Q: What are the two sequences?

A: The target is MLP-like protein 43, from fabids: MALSGKVEAEIEIQAPAAKFYNIFRKQLHHIPNISTERVHGAKVHEGDWENVGSVKHWDYTIEGKKTNAKEKIEAIDDDNKSITYSFFDGEISESYKSLRATLQVIDKENGAIVKWTYEYEKLKENIAAASPDSYLDLATMITKDIDAHLLKA

The starting design is a 94-residue minibinder: SSEAEEVAAAAIAAYAFIDEEYKNAVLVSASEEDDYYEYGVRYEGSDDEDDTLYFRIYEDNSVYAYNENVAYFAEPQENANGELYFAFYLEDDQ

Predicted structure:
Amino acid sequence: MALSGKVEAEIEIQAPAAKFYNIFRKQLHHIPNISTERVHGAKVHEGDWENVGSVKHWDYTIEGKKTNAKEKIEAIDDDNKSITYSFFDGEISESYKSLRATLQVIDKENGAIVKWTYEYEKLKENIAAASPDSYLDLATMITKDIDAHLLKA
Amino acid sequence: SSEAEEVAAAAIAAYAFIDEEYKNAVLVSASEEDDYYEYGVRYEGSDDEDDTLYFRIYEDNSVYAYNENVAYFAEPQENANGELYFAFYLEDDQ
Repeated sequence: MALSGKVEAEIEIQAPAAKFYNIFRKQLHHIPNISTERVHGAKVHEGDWENVGSVKHWDYTIEGKKTNAKEKIEAIDDDNKSITYSFFDGEISESYKSLRATLQVIDKENGAIVKWTYEYEKLKENIAAASPDSYLDLATMITKDIDAHLLKA
Repeated sequence: SSEAEEVAAAAIAAYAFIDEEYKNAVLVSASEEDDYYEYGVRYEGSDDEDDTLYFRIYEDNSVYAYNENVAYFAEPQENANGELYFAFYLEDDQ
């Protein structure tokens, strides 16, 4: 397999696109309160929770292992309900030259489609940190937890 | 509720292990919502509203601690004496 690549998934959800997008856009700090088995906490490292250029430290479980990383908001496109993140520090910087995720939330007649795209460049073939597919799976599970949360409200 | 206040005290004490400024935190707000109680505290000596740390106490005694800078969730645990305690997972990689 090449060291650089892309993995992506589209998840059908029942919640409206605007409500789902608002979690990431304005209520990012609530994710540890929603996906409690996967995301344990976060701290603002630079800036704030929601603006471009802001950096957060996240504590989470992936591949059955507790770990942490920094996340920077690289771009926001509200018209297309899209946000791009980059991840670094900790185990990520030991395994990845770059790791980025793009969220896009697409309106449907009933509900929405949540699209996650991970673009990566590994430092080597056998990395210690979680694989790109594992990060995509984590994003998928968080997406389903958020959908369930929004439907209860 | 006195139960929710007791849970909040345990959670605040647990948070103080990871941020010692909150060791002697002062209660500055309390509210009751449909499915949780929320308590706001400030570390000793703070007069800045932006320093308030909120603790949501849910019916199952799980706790969500958050403000403009942090957001952490913990499940209640019990020690050998039946006393509730919490462990907030926070690793700060320098």

Q: Where do they meet?

A: The binder's Asn69, Ala71 and Phe73 form backbone hydrogen bonds along a target strand running from His40 to His45. Around it lie the target's helical His29, Pro32 and Asn33, its loop residues Thr36 and Trp49, and further strands carrying His57, Asp59, Lys66, Asn68 and Lys70. All structures and binding changes here are computed, not observed. Each candidate mutates the reference, the best binder so far, and is compared with it.

Q: What does Asp93→Ser do? This loop aspartate only grazes target His57.

A: Predicted binding is essentially unchanged, so the reference stays. Serine makes no lasting contact, and there was probably little to lose.

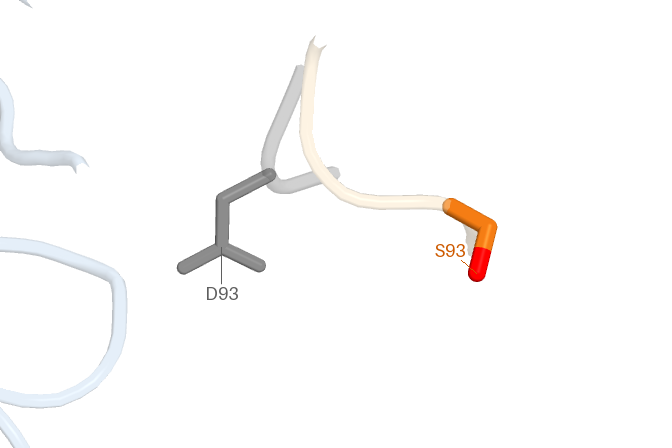
Asp93→Ser, with the old side chain gray and the new one orange; target residues, blue in close-ups, are too distant to appear. The close-ups each come from a single predicted structure, whose polar contacts are dashed; the description keeps to bonds found in a majority of the models.

Q: And Asn67→Asp/Ala71→Leu? Asn67 has a backbone hydrogen bond to target Trp49, while Ala71 rests against target His29 and Trp49 and pairs with Ala42.

A: Predicted binding is far weaker, and no reliable complex emerges. Leucine may crowd the paired strands, though the added charge could also matter.

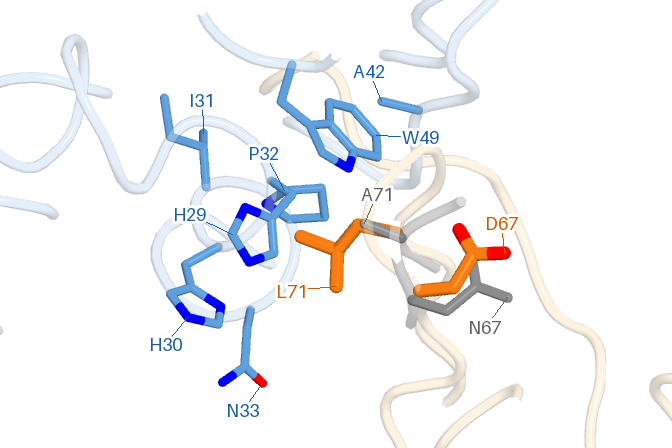
Asn67→Asp/Ala71→Leu near target His29, Ala42 and Trp49.

Q: What about Ala71→Val alone, at that same spot?

A: It is computed to be strongly unfavorable, with the binder's placement uncertain. Even two extra methyl groups seem too much beside target His29 and Trp49.

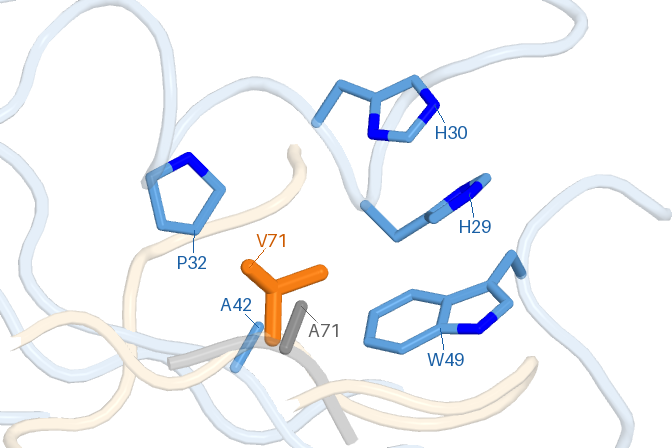
Ala71→Val among target His29, Pro32, Ala42 and Trp49.

Q: How does Glu68→Val/Ala71→His fare? Glu68, like Asn67, makes a backbone hydrogen bond to target Trp49.

A: This candidate is expected to be a much weaker binder and has no dependable pose. A ring replacing Ala71 fits the crowding explanation, but the two mutations cannot be separated.

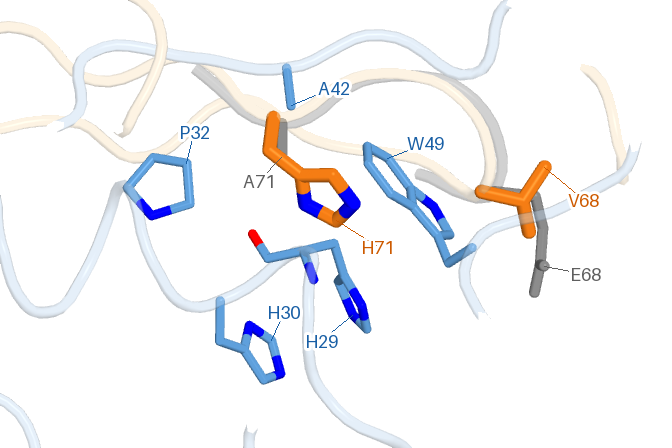
Glu68→Val/Ala71→His beside target His29, Ala42 and Trp49.

Q: And Glu68→Gln, at that same Trp49 contact?

A: Predicted binding stays about level, and the mutation is not kept. The backbone bond persists, and binder Tyr89 gains a hydrogen bond to target Lys66. The negative charge at 68 appears dispensable.

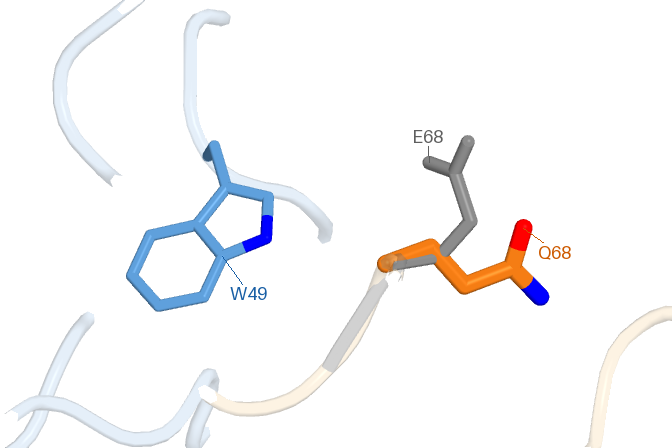
Glu68→Gln next to target Trp49.

Q: What happens with Tyr64→His? The tyrosine lies against target His30 and Asn33, hydrogen bonding to His30 and the backbone of His29.

A: Predicted binding is much weaker, with no trustworthy arrangement of the chains. The smaller, more polar ring may cover this helix poorly.

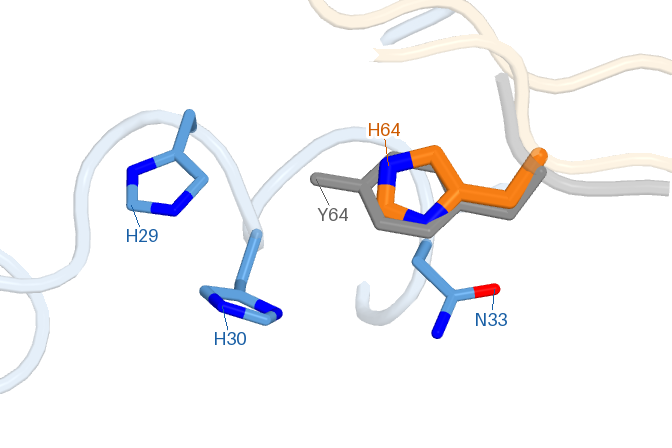
Tyr64→His facing target His29, His30 and Asn33.

Q: What of Ala71→Pro, where alanine pairs with target Ala42?

A: The mutation is computed to be highly unfavorable, and the pose is unresolved. Proline lacks the amide hydrogen used in strand pairing and, like the other replacements, is bulkier than alanine.

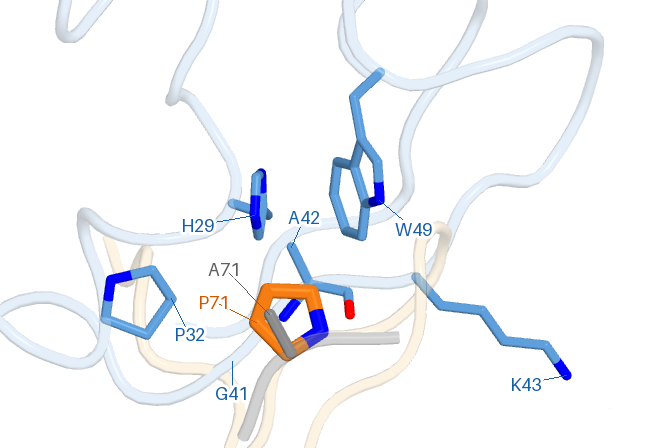
Ala71→Pro near target His29, Gly41, Ala42 and Trp49.

Q: And Asn69→Arg/Ala71→Val? These positions pair with the backbones of target Val44 and Ala42, respectively.

A: A far weaker binder is expected, again without a credible complex. Valine does that alone, so little can be learned about arginine.

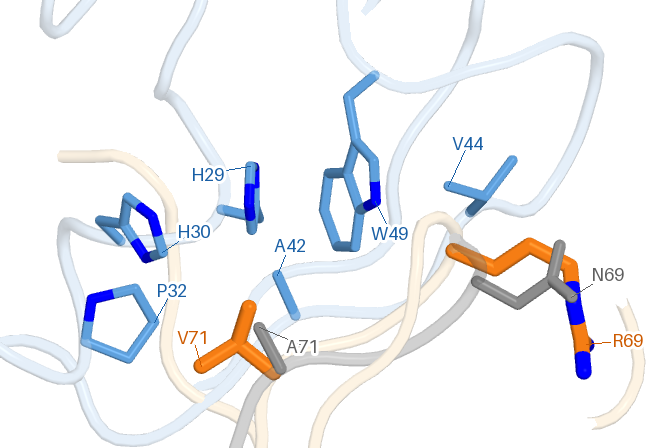
Asn69→Arg/Ala71→Val beside target Ala42, Val44 and Trp49.

Q: What about Asn67→Gly, at the strand end that hydrogen bonds to target Trp49?

A: Predicted binding is far stronger, and this becomes the reference. Glycine itself holds no persistent contact, but binder Asn69 now nestles against target Val44, and binder Phe73 against target Pro32. Glycine allows backbone angles that other residues resist, so it may let the adjoining loop settle.

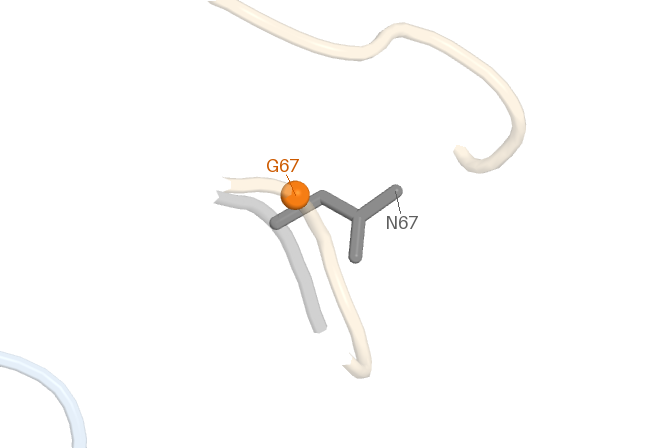
Asn67→Gly, with no target residue near enough to draw.

Q: How about Asn69→Asp/Leu90→Pro? Asn69 pairs with and leans on target Val44, while Leu90 brushes target Lys43, His57 and Asp59.

A: The pair is computed to be very unfavorable, leaving the binding mode uncertain. Aspartate could be repelled by nearby target Asp48, or proline could distort its loop.

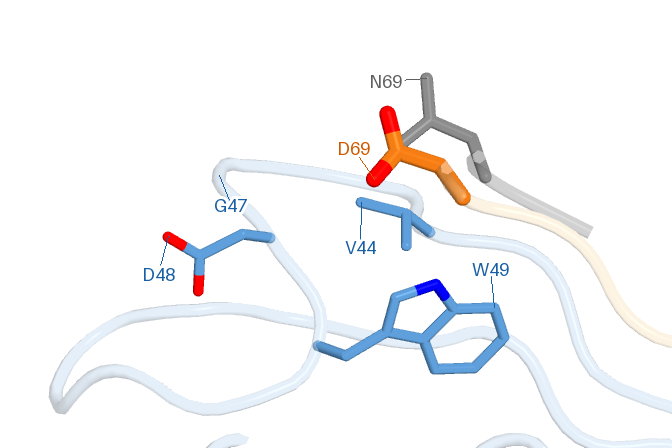
Asn69→Asp near target Val44, Gly47, Asp48 and Trp49.

Q: And Tyr64→Phe/Glu68→Lys? In the reference, Tyr64 contacts target Asn33 and hydrogen bonds to the His29 backbone, and Glu68 has its backbone bond to target Trp49.

A: This is expected to be a stronger binder, and both mutations carry forward. Phe64 keeps the Asn33 contact without the hydrogen bond, and Lys68 keeps the backbone bond, although binder Phe73 leaves target Pro32. The ring at 64 seems to matter more than its hydroxyl. The contacts do not explain the gain or assign it to either mutation.

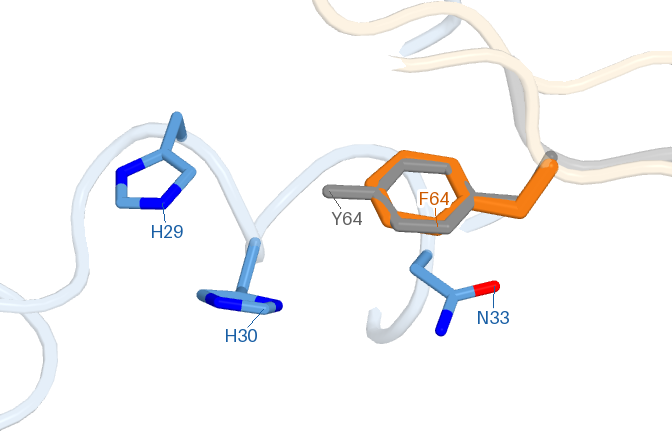
Tyr64→Phe facing target His29, His30 and Asn33.

Q: What does Tyr72→His do? Tyr72 spreads over target His40, Gly41, Ala42 and Asp59, hydrogen bonding to the last.

A: Predicted binding is weaker. Histidine only skims the first three and loses Asp59, even though binder Phe73 regains target Pro32. Glycine leaves an open patch on the target strand, and tyrosine is probably long enough both to cover it and to reach the carboxylate.

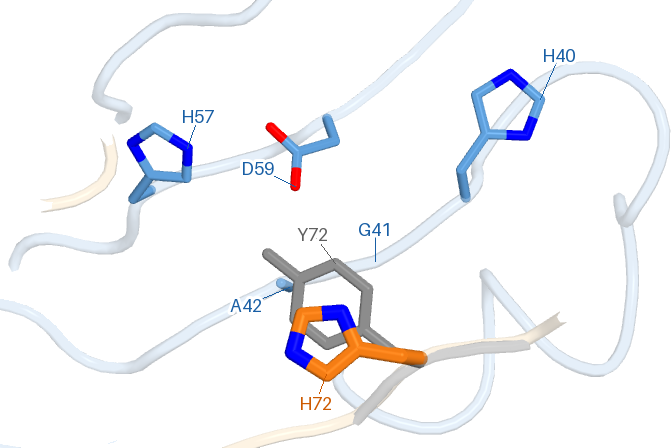
Tyr72→His over target His40, Gly41, Ala42 and Asp59.

Q: And Phe64→Arg, replacing the ring against target Asn33?

A: It is computed to be severely unfavorable, and no convincing pose is found. Together with the histidine result, this suggests that the helix prefers a largely nonpolar aromatic ring to a polar or charged group.

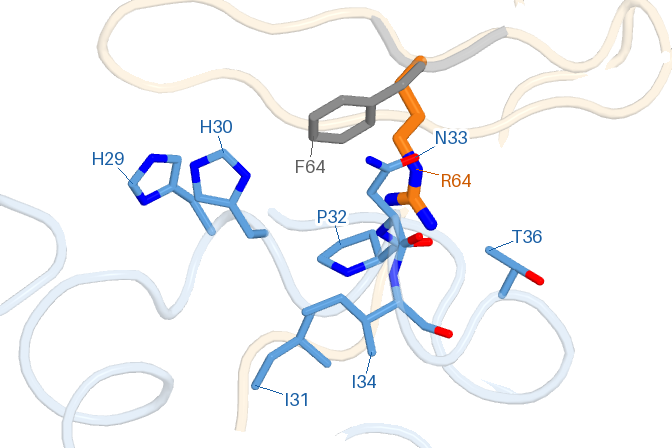
Phe64→Arg beside target His29, His30, Pro32 and Asn33.

Q: What about Tyr72→Leu/Leu90→Lys? Tyr72 covers the target strand and bonds to target Asp59, which Leu90 only just reaches.

A: Predicted binding is far weaker, with the complex poorly defined. Leucine offers neither tyrosine's flat face nor its hydroxyl, a plausible cause, but lysine may share the blame.

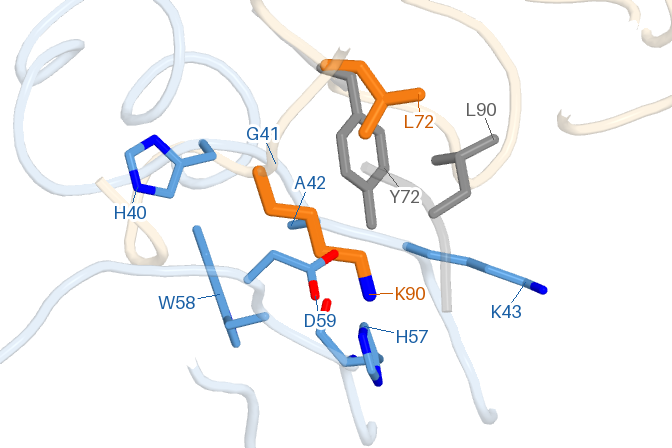
Tyr72→Leu/Leu90→Lys near target His40, Gly41, Lys43 and Asp59.

Q: And Gln77→Glu/Asp93→Asn? Neither has a sustained target contact in the reference.

A: The pair is computed to be roughly neutral and is not retained. Both positions stay clear of the target. A salt bridge appears between binder Glu91 and target Lys43, without evident benefit.

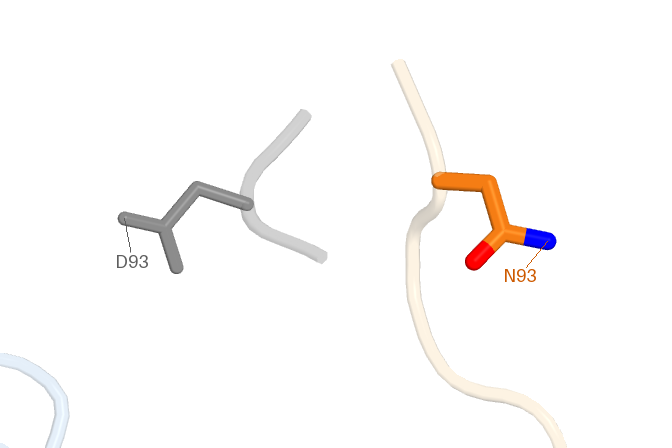
Asp93→Asn, with no target residue within drawing range.

Q: How does Asn69→Lys/Phe73→Gln fare? Asn69 sits on target Val44, and Phe73 rests on target Thr36 while pairing with His40.

A: It is expected to be a weaker binder. Yet those contacts survive: Lys69 adds a hydrogen bond to the backbone of target Gly47, and Gln73 touches target Pro32 and bonds to Asn33. Binder Phe64, Ala71 and Leu90 also gain packing. The contacts do not account for the loss; perhaps new polar bonds fail to repay the removal of an aromatic ring.

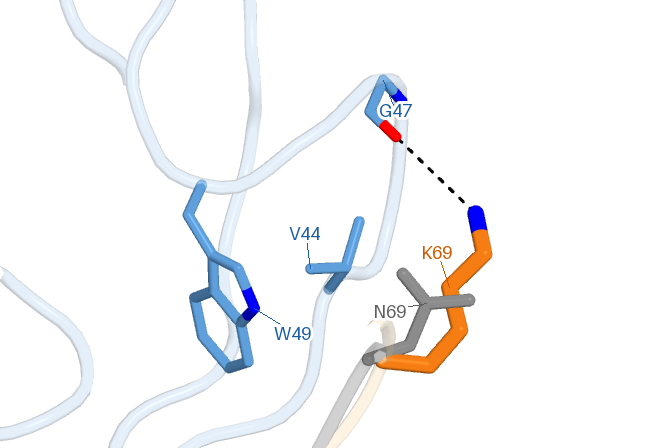
Asn69→Lys beside target Val44, Gly47 and Trp49.

Q: And Tyr89→Asn/Glu91→Thr? Tyr89 lies against target Asp59, and Glu91 makes glancing contact with target His57 and Asp59.

A: Predicted binding is stronger, making this the reference. Asn89 fits against target His40 and Lys66, hydrogen bonding to the lysine. Thr91 sits on target Asp59, hydrogen bonds to it and His57, and makes backbone bonds to Lys43 and Asp59. Shorter, neutral side chains may let the loop approach more closely, with less repulsion from Asp59, though neither mutation is tested alone.

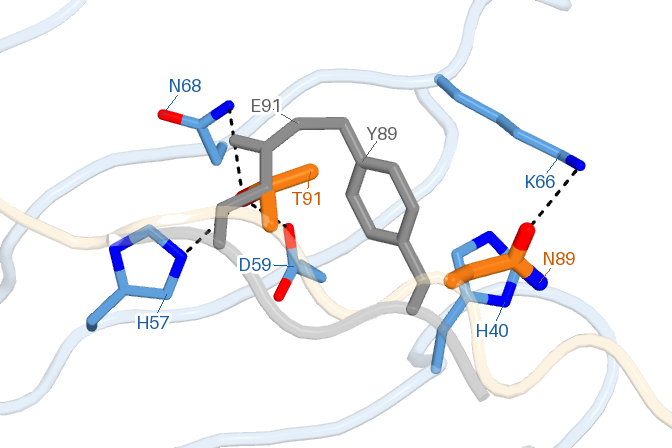
Tyr89→Asn/Glu91→Thr near target His40, His57, Asp59 and Lys66.

Q: Which design is best overall?

A: The one carrying Tyr64→Phe/Asn67→Gly/Glu68→Lys/Tyr89→Asn/Glu91→Thr. Its predicted binding is far stronger than the starting design's, and its interface is modelled with confidence.

Its sequence is: SSEAEEVAAAAIAAYAFIDEEYKNAVLVSASEEDDYYEYGVRYEGSDDEDDTLYFRIYEDNSVFAYGKNVAYFAEPQENANGELYFAFNLTDDQ

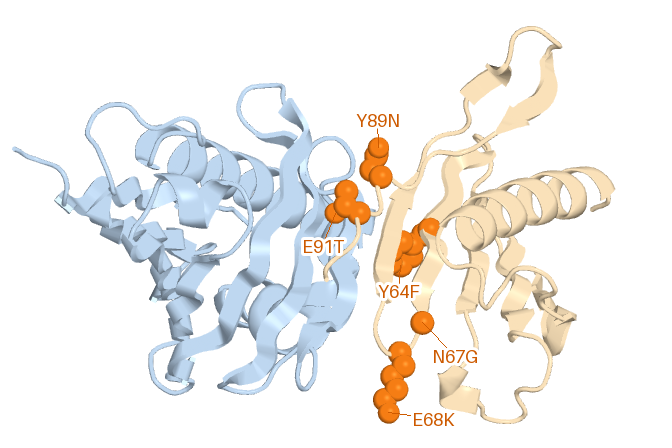
The final complex, with the target pale blue, the binder pale orange and side chains that differ from the start as orange spheres.

Q: What does this target want from a binder?

A: The predictions favor backbone pairing from binder positions 69, 71 and 73 to target Val44, Ala42 and His40, with a small alanine at 71 and glycine at 67, just before the loop. They favor aromatic side chains on the binder: Phe64, alongside the never-mutated Tyr58, against target Asn33; Tyr72 across target Gly41 to Asp59; and, less certainly, Phe73 on target Thr36. Short, neutral, polar residues at 89 and 91, taken together, suit the target's Lys66, His57 and Asp59. Binder positions 77 and 93 seem tolerant, and 68, which bonds through its backbone, accepts glutamate, glutamine or lysine. The changes to avoid are bulk or proline at 71, histidine or arginine at 64, and shorter replacements for Tyr72.